The target is the response regulator receiver from Pseudodesulfovibrio; the sequence used may be one domain of the full protein.

Target sequence: MKILLVDDEVELVSAMAERLQLRGYDADWTDSGDDALVMARTCSYDLAVLDIRMPKISGLELKRRLFELCPSMKFIFLSGQGSESDFKEGCAGGVCYLIKPIRIEDLVARIEEDATHGGDQ

Starting binder sequence: GRVLGARRESANTGVLDGLDDEGEPFTLRFLFRPRSSDPAEALAQLRAFAYKNFDELLETYEDRREHRRRQ

Predicted structure:
Amino acid sequence: MKILLVDDEVELVSAMAERLQLRGYDADWTDSGDDALVMARTCSYDLAVLDIRMPKISGLELKRRLFELCPSMKFIFLSGQGSESDFKEGCAGGVCYLIKPIRIEDLVARIEEDATHGGDQ
Amino acid sequence: GRVLGARRESANTGVLDGLDDEGEPFTLRFLFRPRSSDPAEALAQLRAFAYKNFDELLETYEDRREHRRRQ
């Protein structure tokens, strides 16, 4: 399973990718939606972890474009606390949500849920 | 644990000096891309990042150390 992490906070996304790599996951990262679309053109990523709030393009719009390129891709969204809308942690239809701040153990648990229950069965 | 200091080592490298939860000193190098070309603002951004994200930085240090022990 190959994972792409996308978040405009370079320091945090690069650390998150490294911590996944140290745990044996094949993870790449980028801070740009445009780069994410370029990297995903070969459809080699099985899972994208997307921050919802990014400059230029939201994670929701980025998911829409990635899904058009790669219909088998699964998604985890990272959502901030304290917004006017309630995002609830959970998975449905190949899309999962985590609420910031993100603990690596919680991210790993969601990754493993997507790998085993991914919704394509 | 706590921050003892933060400094820039190169254009995109930050260095955190801190104490872990047992009071032992540690040093961590990490990717840091300043949002300003002004050196004083870049250093302030680094320090703010290190204080805000100390727990995540400490966990990164601990993950790297554990990985090295297994090599």
């Amino acid at each position: 399973m190959k994972i792409l992490l996308v978040d405009d906070e370079v320091e945090l996304v690069s650390a998150m990718a490294e911590r996944l790599q140290l745990r044996g996951y094949d993870a790449d990262w980028t801070d740009s939606g445009d780069d994410a679309l370029v990297m995903a053109r070969t459809c080699s990523y099985d899972l994208a972890v997307l921050d919802i709030r990014m400059p230029k393009i939201s994670g929701l719009e980025l998911k829409r474009r990635l899904f058009e390129l790669c219909p088998s891709m699964k998604f985890i969204f990272l959502s901030g606390q304290g917004s006017e809308s309630d995002f609830k942690e959970g998975c449905a239809g190949g899309v999962c949500y985590l609420i910031k701040p993100i603990r690596i153990e919680d991210l790993v648990a969601r990754i493993e849920e997507d790998a085993t229950h991914g919704g394509d069965q | 644990g706590r921050v003892l200091g933060a400094r820039r080592e190169s254009a995109n490298t930050g260095v955190l000096d801190g104490l872990d939860d047992e009071g032992e000193p540690f040093t961590l190098r990490f990717l840091f891309r300043p949002r300003s070309s002004d050196p004083a603002e870049a250093l302030a951004q680094l320090r703010a990042f290190a204080y805000k994200n100390f727990d995540e930085l400490l966990e990164t240090y601990e993950d790297r150390r554990e990985h090295r022990r297994r090599q």

Every structure and every binding effect discussed here is inferred by computation, and none has been observed by experiment.

The first mutant combines two substitutions on the binder, Phe32Glu and Asp63Glu. Scored against the working design, here the starting binder, its verdict is a large predicted loss. Phe32 sits in a loop and rests against the target's Glu11, while Asp63, on helix 1, forms salt bridges with the target's Arg19 and Arg23. The model finds no dependable placement for either new side chain, so their contacts cannot be read. A plausible contributor is charge, since Phe32Glu sets a second acid near the target's Glu11. Asp63Glu keeps its charge but is longer, and the two effects cannot be separated. The starting binder is retained.

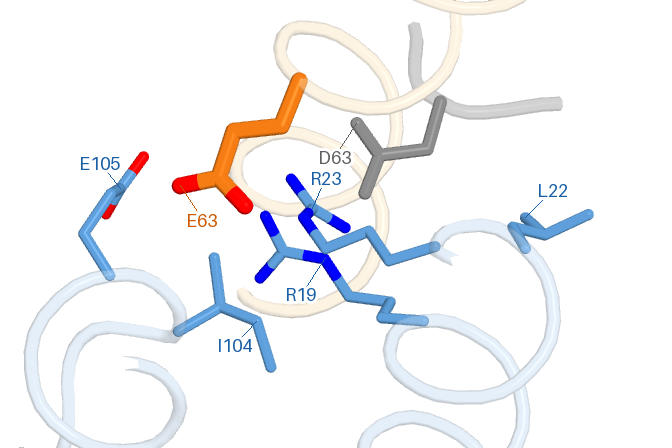
Close-up of Asp63Glu laid onto the earlier design's pose, with the old side chain in gray, the new one in orange and the target's Arg19, Leu22 and Arg23 among the residues in blue. Dashes in these pictures mark polar contacts in a single prediction; only those that persist from model to model count as bonds in the text.

The next mutant carries Glu59Tyr and Arg64Met, both on the binder's helix 1. In simulations of the complex, it is predicted to bind far less favorably than the working design. Before the change, Glu59 pairs with the target's Arg19 and Arg64 with the target's Glu18, two salt bridges of opposite polarity side by side. Afterwards the modelled pose is too uncertain to show what Tyr59 and Met64 touch. The likely reason is that both substitutions remove a charge that had a partner, though the pair does not reveal which matters more. The starting binder still stands.

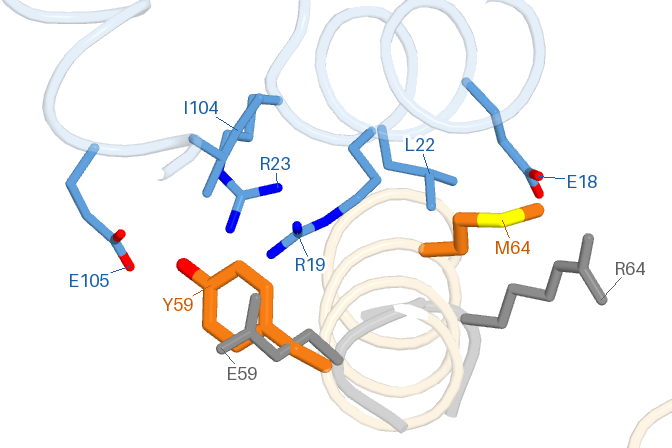
Close-up of Arg64Met and Glu59Tyr laid onto the earlier design's pose, with the target's Glu18, Arg19 and Leu22 among the residues drawn.

Asn53His is a single substitution on the binder's helix 1, and predicted binding is flat against the working design. Asn53 lies against the target's Leu12, and His53 does the same. One polar side chain replaces another, and the larger ring finds no additional partner. The unchanged contact fits the unchanged prediction, and it suggests that this position tolerates some variation in size. With nothing gained, Asn53 is kept.

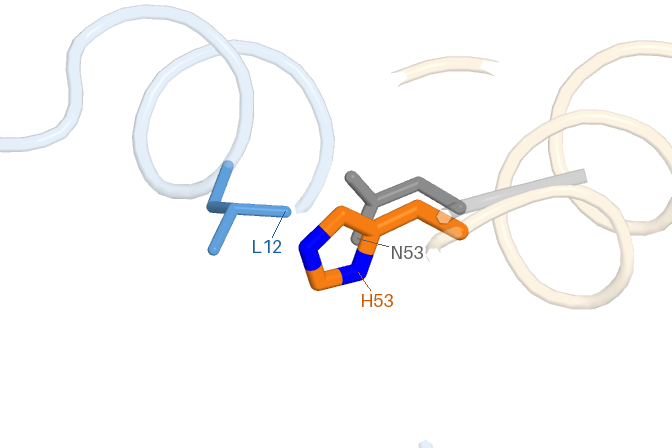
Close-up of Asn53His beside the target's Leu12.

Glu56Gln, also on the binder's helix 1, is predicted to help binding to the target. Glu56 has no lasting contact with the target in the starting binder. Gln56 is nearly the same size but uncharged, and it makes light, marginal contact with the target's Leu12 and Arg19. The gain may come from removing a charge that had no partner, beside a nonpolar leucine, although such slight contacts are thin evidence. Gln56 is carried forward, and this mutant becomes the working design.

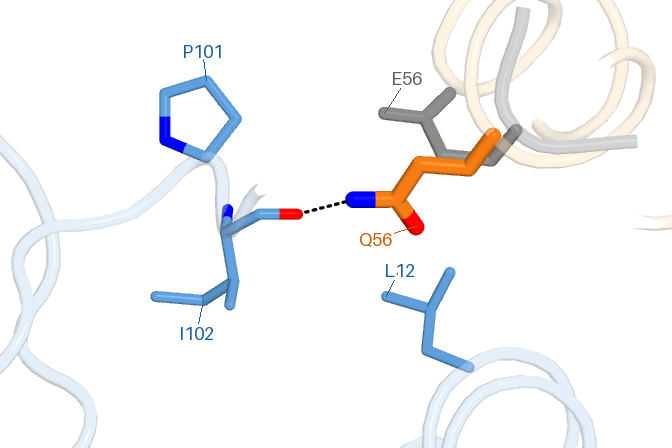
Close-up of Glu56Gln with the target's Leu12, Pro101 and Ile102.

Arg35Leu changes a loop residue of the binder. Scored against the working design, it receives a verdict of large predicted loss. Arg35 forms a salt bridge with the target's Glu11. Leu35 has no charge to offer that acid and keeps no steady contact with the target at all. The natural inference is that an acidic partner is left unpaired and that leucine's nonpolar surface finds nothing there to compensate. Arg35 stays in the working design.

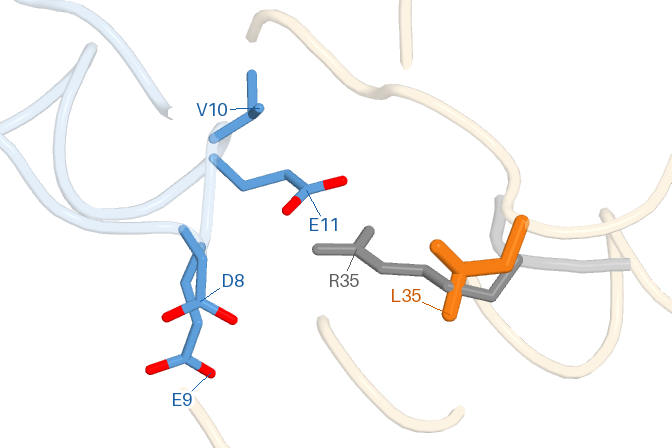
Close-up of Arg35Leu with the target's Asp8, Glu9, Val10 and Glu11.

The next mutant pairs Leu31Tyr, on the binder's strand 3, with Glu59Phe, on its helix 1. In simulations of the complex, it is predicted to bind far less favorably than the working design. Leu31 nestles against the target's Val10 and Trp29, and Glu59 both touches the target's Arg19 and forms a salt bridge with it. With the two aromatic side chains in place, the model cannot position them reliably. Tyrosine's added bulk and the charge lost at position 59 are both possible causes, and nothing here separates them. Neither substitution is carried forward.

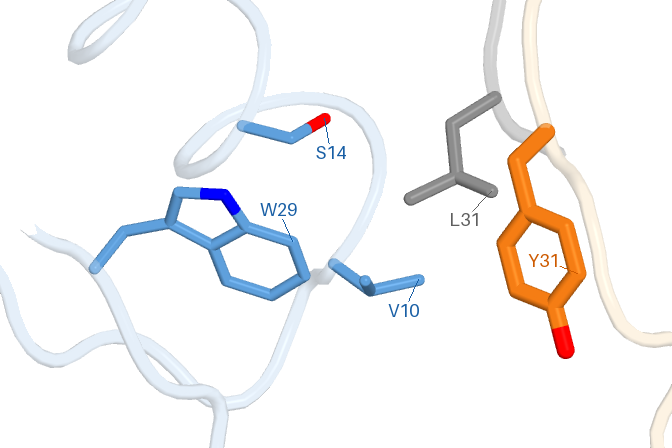
Close-up of Leu31Tyr laid onto the earlier design's pose, with the target's Val10, Ser14 and Trp29.

Gln56Lys and Asp63Asn are made together on the binder's helix 1, and predicted binding falls steeply against the working design. Gln56 only grazes the target's Leu12 and Arg19. Asp63 contributes much more, touching Arg19 and forming salt bridges with both Arg19 and Arg23 of the target. The new pose is not reliable enough to describe contacts for Lys56 or Asn63. Both substitutions shift the charge the same way, one adding a positive group near the target's arginines and the other removing a negative one, which plausibly disfavors binding. The working design keeps Gln56 and Asp63.

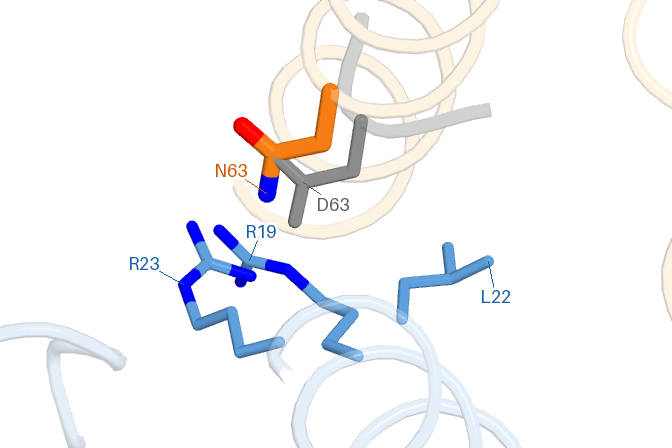
Close-up of Asp63Asn laid onto the earlier design's pose, with the target's Arg19, Leu22 and Arg23.

Arg35Met returns to the binder's loop position 35, and it is predicted to hurt binding to the target badly. The working design has the salt bridge from Arg35 to the target's Glu11, whereas Met35 shows no lasting contact with the target. Methionine is long and flexible, rather like arginine without the charge, so length alone does not appear to be enough here. The inference is that the positive charge is what the acidic partner calls for. Arg35 is retained.

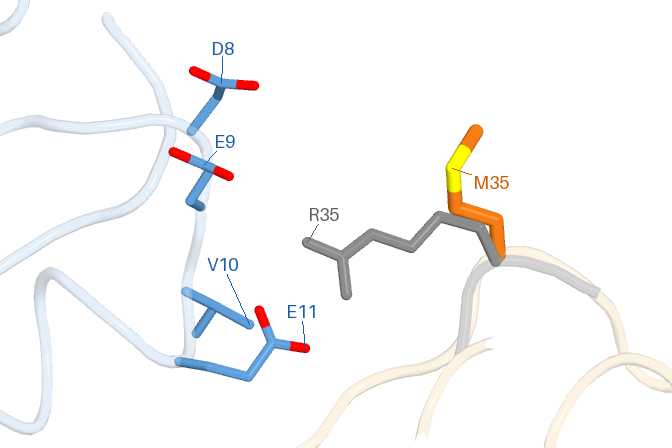
Close-up of Arg35Met with the target's Asp8, Glu9, Val10 and Glu11.

Tyr51Asn and Gln56Met are combined on the binder's helix 1. Scored against the working design, the double mutant earns a verdict of predicted gain. Position 51 has no steady contact with the target before or after. At position 56, the faint touches of Gln56 on the target's Leu12 and Arg19 give way to firmer packing of Met56 on the target's Ala15, while Asn53 gives up its contact with Leu12. A nonpolar side chain meeting a nonpolar residue is a reasonable explanation, but the contribution of Tyr51Asn remains unresolved. Both substitutions enter the working design.

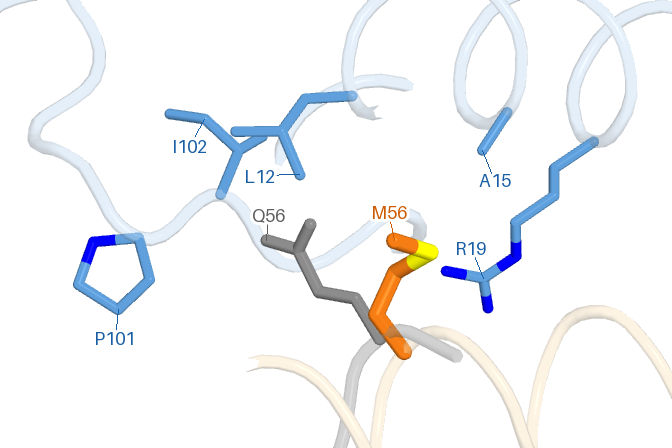
Close-up of Gln56Met with the target's Leu12, Ala15, Arg19, Pro101 and Ile102.

The next mutant joins Glu59Asp to Arg64Met on the binder's helix 1. In simulations of the complex, it is predicted to bind far less favorably than the working design. Glu59 loses its salt bridge with the target's Arg19 on becoming Asp59, which keeps the charge on a shorter side chain and only skims that arginine. Met64 gives up Arg64's salt bridge and packing with the target's Glu18 and rests on the target's Leu22 instead. The nonpolar contact evidently does not make up for the combined changes, though their separate costs are unknown. Glu59 and Arg64 remain.

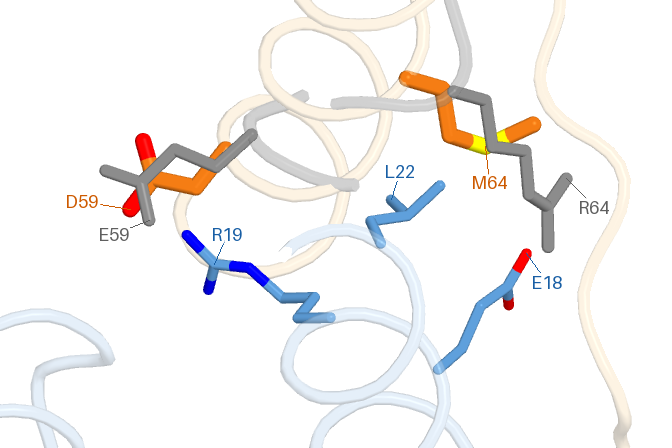
Close-up of Arg64Met and Glu59Asp with the target's Glu18, Arg19 and Leu22.

Asp63His and Arg64Lys are neighboring substitutions on the binder's helix 1, and predicted binding drops sharply against the working design. Asp63 holds salt bridges with the target's Arg19 and Arg23, and Arg64 both packs against the target's Glu18 and forms a salt bridge with it. No trustworthy pose emerges for His63 or Lys64. Lysine preserves the positive charge at position 64, whereas histidine removes the negative charge at 63, so the latter is the more obvious suspect. That remains an inference, because the two are not tested apart. The working design is unchanged.

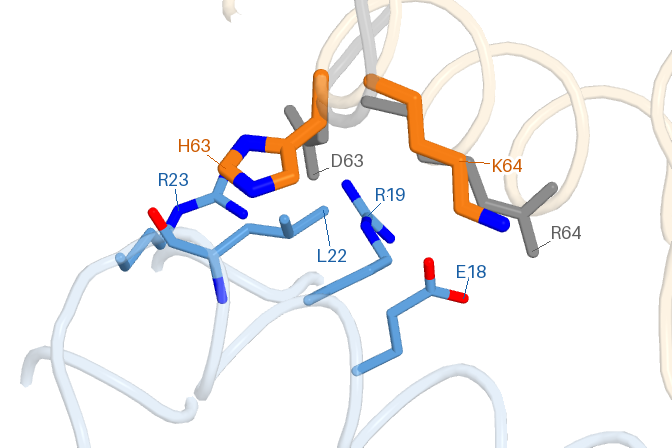
Close-up of Asp63His and Arg64Lys laid onto the earlier design's pose, with the target's Glu18, Arg19, Leu22 and Arg23.

Leu31Arg places a charged side chain on the binder's strand 3, and it is predicted to leave binding to the target essentially unchanged. Leu31 packs against the target's Val10 and Trp29. Arg31 keeps both contacts and adds one with the target's Ser14. The nonpolar stretch of the arginine side chain can plausibly cover the same surface as leucine, which would account for the even result. With no predicted advantage, the substitution is not adopted and Leu31 stays.

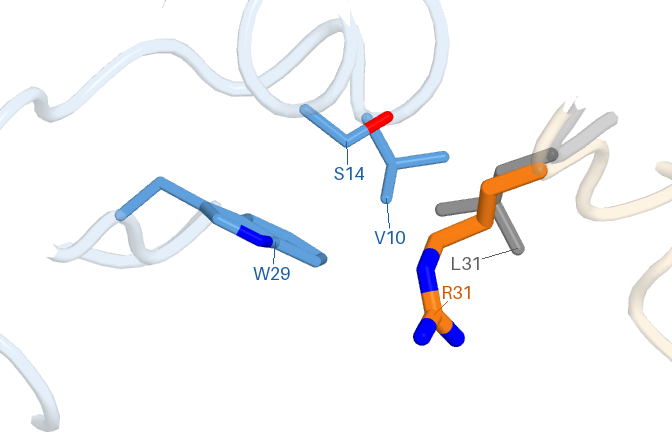
Close-up of Leu31Arg with the target's Val10, Ser14 and Trp29.

The next mutant combines Leu31Thr, on the binder's strand 3, with Asp63Trp, on its helix 1. Scored against the working design, its verdict is a large predicted loss. Leu31 supplies nonpolar packing on the target's Val10 and Trp29, and Asp63 supplies salt bridges to the target's Arg19 and Arg23. The model gives no firm position for either replacement. Threonine is smaller and more polar than leucine, and tryptophan is bulky and uncharged where an acid had two basic partners; either could contribute. The working design keeps both original residues.

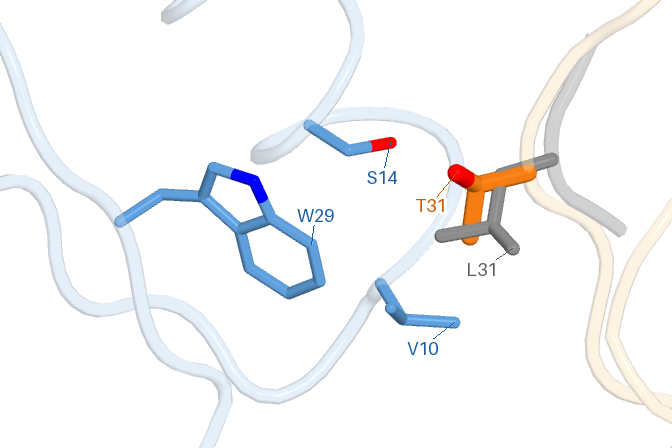
Close-up of Leu31Thr with the target's Val10, Ser14 and Trp29.

Asp63Pro stands alone, on the binder's helix 1. In simulations of the complex, this mutant is predicted to bind far less favorably than the working design. Asp63 bridges to the target's Arg19 and Arg23, and no confident contacts can be assigned to Pro63. Two explanations overlap: proline carries no charge for those arginines, and it generally fits poorly within a helix. The result therefore shows that this replacement is unsuitable without proving that the missing charge alone is responsible. Asp63 is kept.

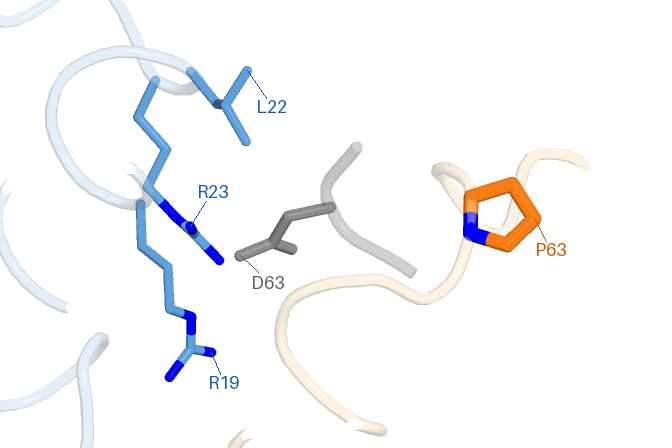
Close-up of Asp63Pro laid onto the earlier design's pose, with the target's Arg19, Leu22 and Arg23.

Arg33Tyr and Arg35Thr alter two nearby loop residues of the binder, and predicted binding falls heavily against the working design. Tyr33 still packs on the target's Val10, and its backbone still hydrogen-bonds to the target's Glu11, but Arg33's salt bridge with the target's Asp31 is gone. Thr35 keeps no steady contact, so Arg35's salt bridge with Glu11 goes too. Elsewhere, Leu31 loses the target's Trp29, and Glu59 adds packing on Arg19. Losing two positive charges that face acids is the likeliest reason, with no way to divide the blame. Both arginines remain.

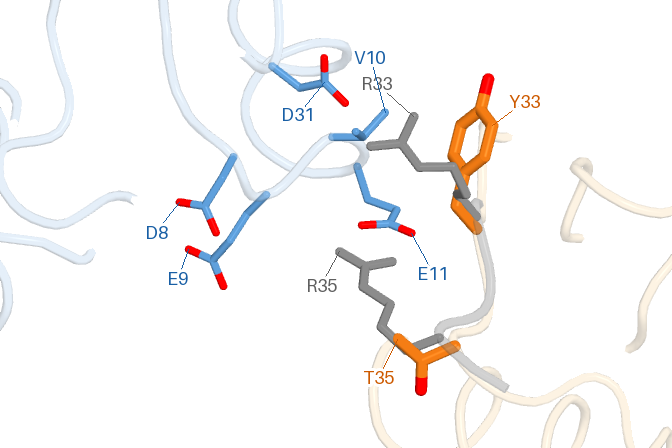
Close-up of Arg33Tyr and Arg35Thr with the target's Asp8, Glu9, Val10, Glu11 and Asp31.

Arg35Asp reverses the charge at the binder's loop position 35, and it is predicted to hurt binding to the target, by a clear margin. Arg35's salt bridge with the target's Glu11 disappears, and Asp35 settles into no lasting contact. An acid facing an acid should be unfavorable, which agrees with the direction of the change. The contacts do not explain why the predicted penalty is milder than for the uncharged Leu35 and Met35. Arg35 continues in the working design.

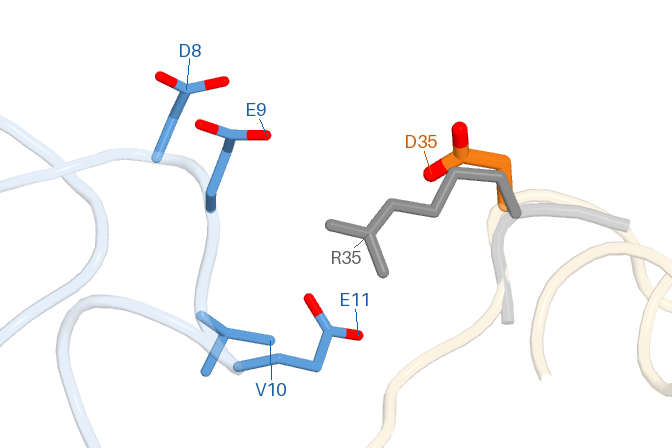
Close-up of Arg35Asp with the target's Asp8, Glu9, Val10 and Glu11.

Glu59Gly strips the side chain from position 59 on the binder's helix 1. Scored against the working design, it receives a verdict of predicted gain. The salt bridge from Glu59 to the target's Arg19 shrinks to a glancing touch by Gly59, and Arg35 also loses its salt bridge with the target's Glu11. In return, Phe49 gains the target's Glu9, and Met56 trades Ala15 for Met16 and Arg19. One possibility is that removing a bulky side chain leaves room for Met56 to pack better, enough to outweigh the lost pairings. Gly59 is carried forward in a new working design.

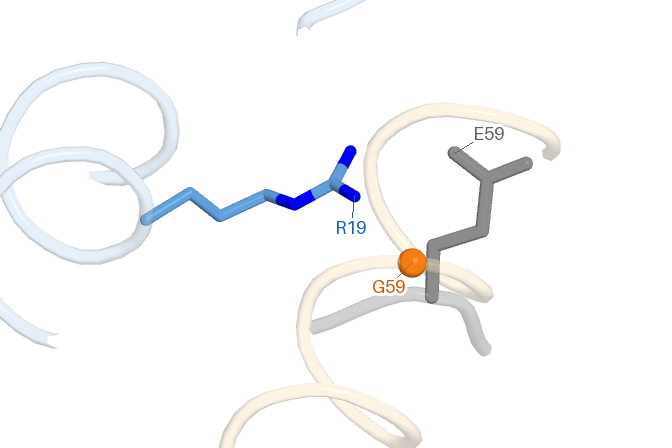
Close-up of Glu59Gly beside the target's Arg19.

Leu31Ile is a conservative substitution on the binder's strand 3. In simulations of the complex, the mutant is predicted to bind about as favorably as the working design. Leu31's packing on the target's Val10 and Trp29 becomes a looser set of touches on Val10, Glu11, Ser14 and Trp29. Elsewhere, the backbone of Gly59 gains a hydrogen bond to the target's Arg19. Similar size and the same nonpolar character plausibly explain why so little changes overall. Leu31 is retained.

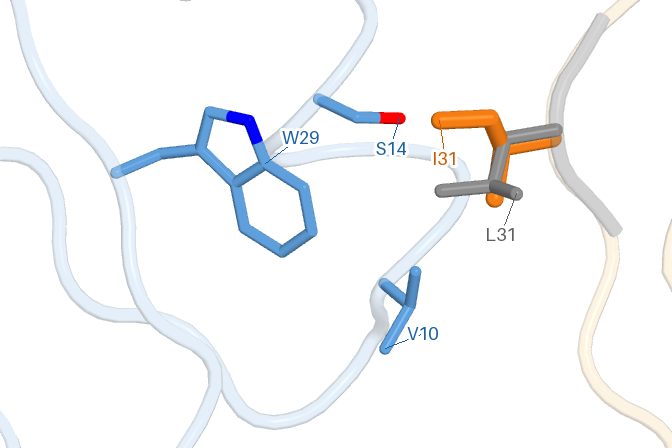
Close-up of Leu31Ile with the target's Val10, Ser14 and Trp29.

Leu31His, on the binder's strand 3, and Thr60Glu, on its helix 1, are made together, and predicted binding falls far below that of the working design. His31 gives up the target's Val10 and Trp29 and packs on Ser14 instead. Glu60 keeps Thr60's contact with the target's Arg19 and adds Ala15 and Glu18, but its negative charge lies close to that of Glu18. Arg35 regains its salt bridge with the target's Glu11, and Met56 gains Leu12, yet neither rescues the prediction. Lost nonpolar packing and acid-acid repulsion are both credible causes, and they cannot be ranked. The working design stands.

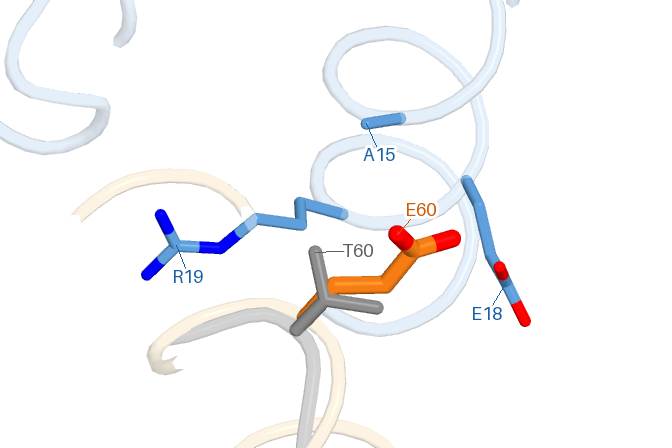
Close-up of Thr60Glu with the target's Ala15, Glu18 and Arg19.

The best predicted binder is thus the Glu59Gly mutant, which differs from the starting binder by Tyr51Asn, Glu56Met and Glu59Gly and is predicted to bind far better than it.

Best predicted binder sequence: GRVLGARRESANTGVLDGLDDEGEPFTLRFLFRPRSSDPAEALAQLRAFANKNFDMLLGTYEDRREHRRRQ

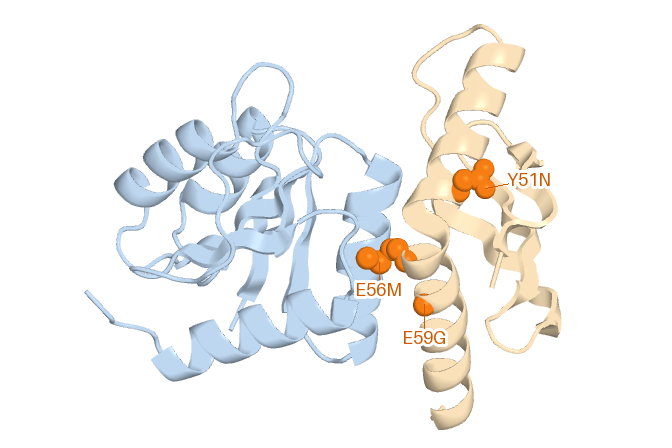
The whole final complex, with the target in pale blue, the binder in pale orange and the side chains that differ from the start shown as orange spheres.

Taken together, the predictions favor a binder that matches both the nonpolar and the charged features of this target. At binder position 31, a side chain able to cover the target's Val10 and Trp29 is preferred: leucine, isoleucine and arginine are predicted to be equivalent, while tyrosine, threonine and histidine appear only in poorly predicted pairs. Phe32 and Phe49 add aromatic packing around Glu11, with Phe49 also reaching Glu9 and Leu12. An acid at position 32 is best avoided, though it was tried only alongside another change.

Position 56 favors an uncharged side chain. Glutamine is predicted to improve on glutamate, and methionine, which arrives together with Tyr51Asn, packs in the final model on the target's Met16, Arg19 and Ile102. Lysine fares badly there, but only in combination with the loss of Asp63. Position 59 favors glycine, so a salt bridge to Arg19 is not indispensable at that site; tyrosine, phenylalanine and aspartate all do poorly there, each with a partner substitution. Position 53 tolerates asparagine or histidine.

Charge needs matching elsewhere. Asp63 faces the target's Arg19 and Arg23 and also packs on Leu22, and every replacement tried is predicted to be much worse, although only proline was tested alone. Arg64 pairs with Glu18, and keeping it is the cautious choice, since its replacements were never isolated. Arg33 pairs with Asp31, while its backbone bonds to Glu11. Arginine is also favored at position 35, where leucine, methionine and aspartate each lower the prediction on their own, even though its salt bridge with Glu11 is absent from the final model. His67 packs on Leu22 and was never varied. Thr60 rests on Arg19, and an acid there risks repulsion from Glu18. What the predictions advise against, overall, is leaving the target's charged residues without partners around positions 33, 35 and 63, placing like charges together, and filling position 59 with a large side chain.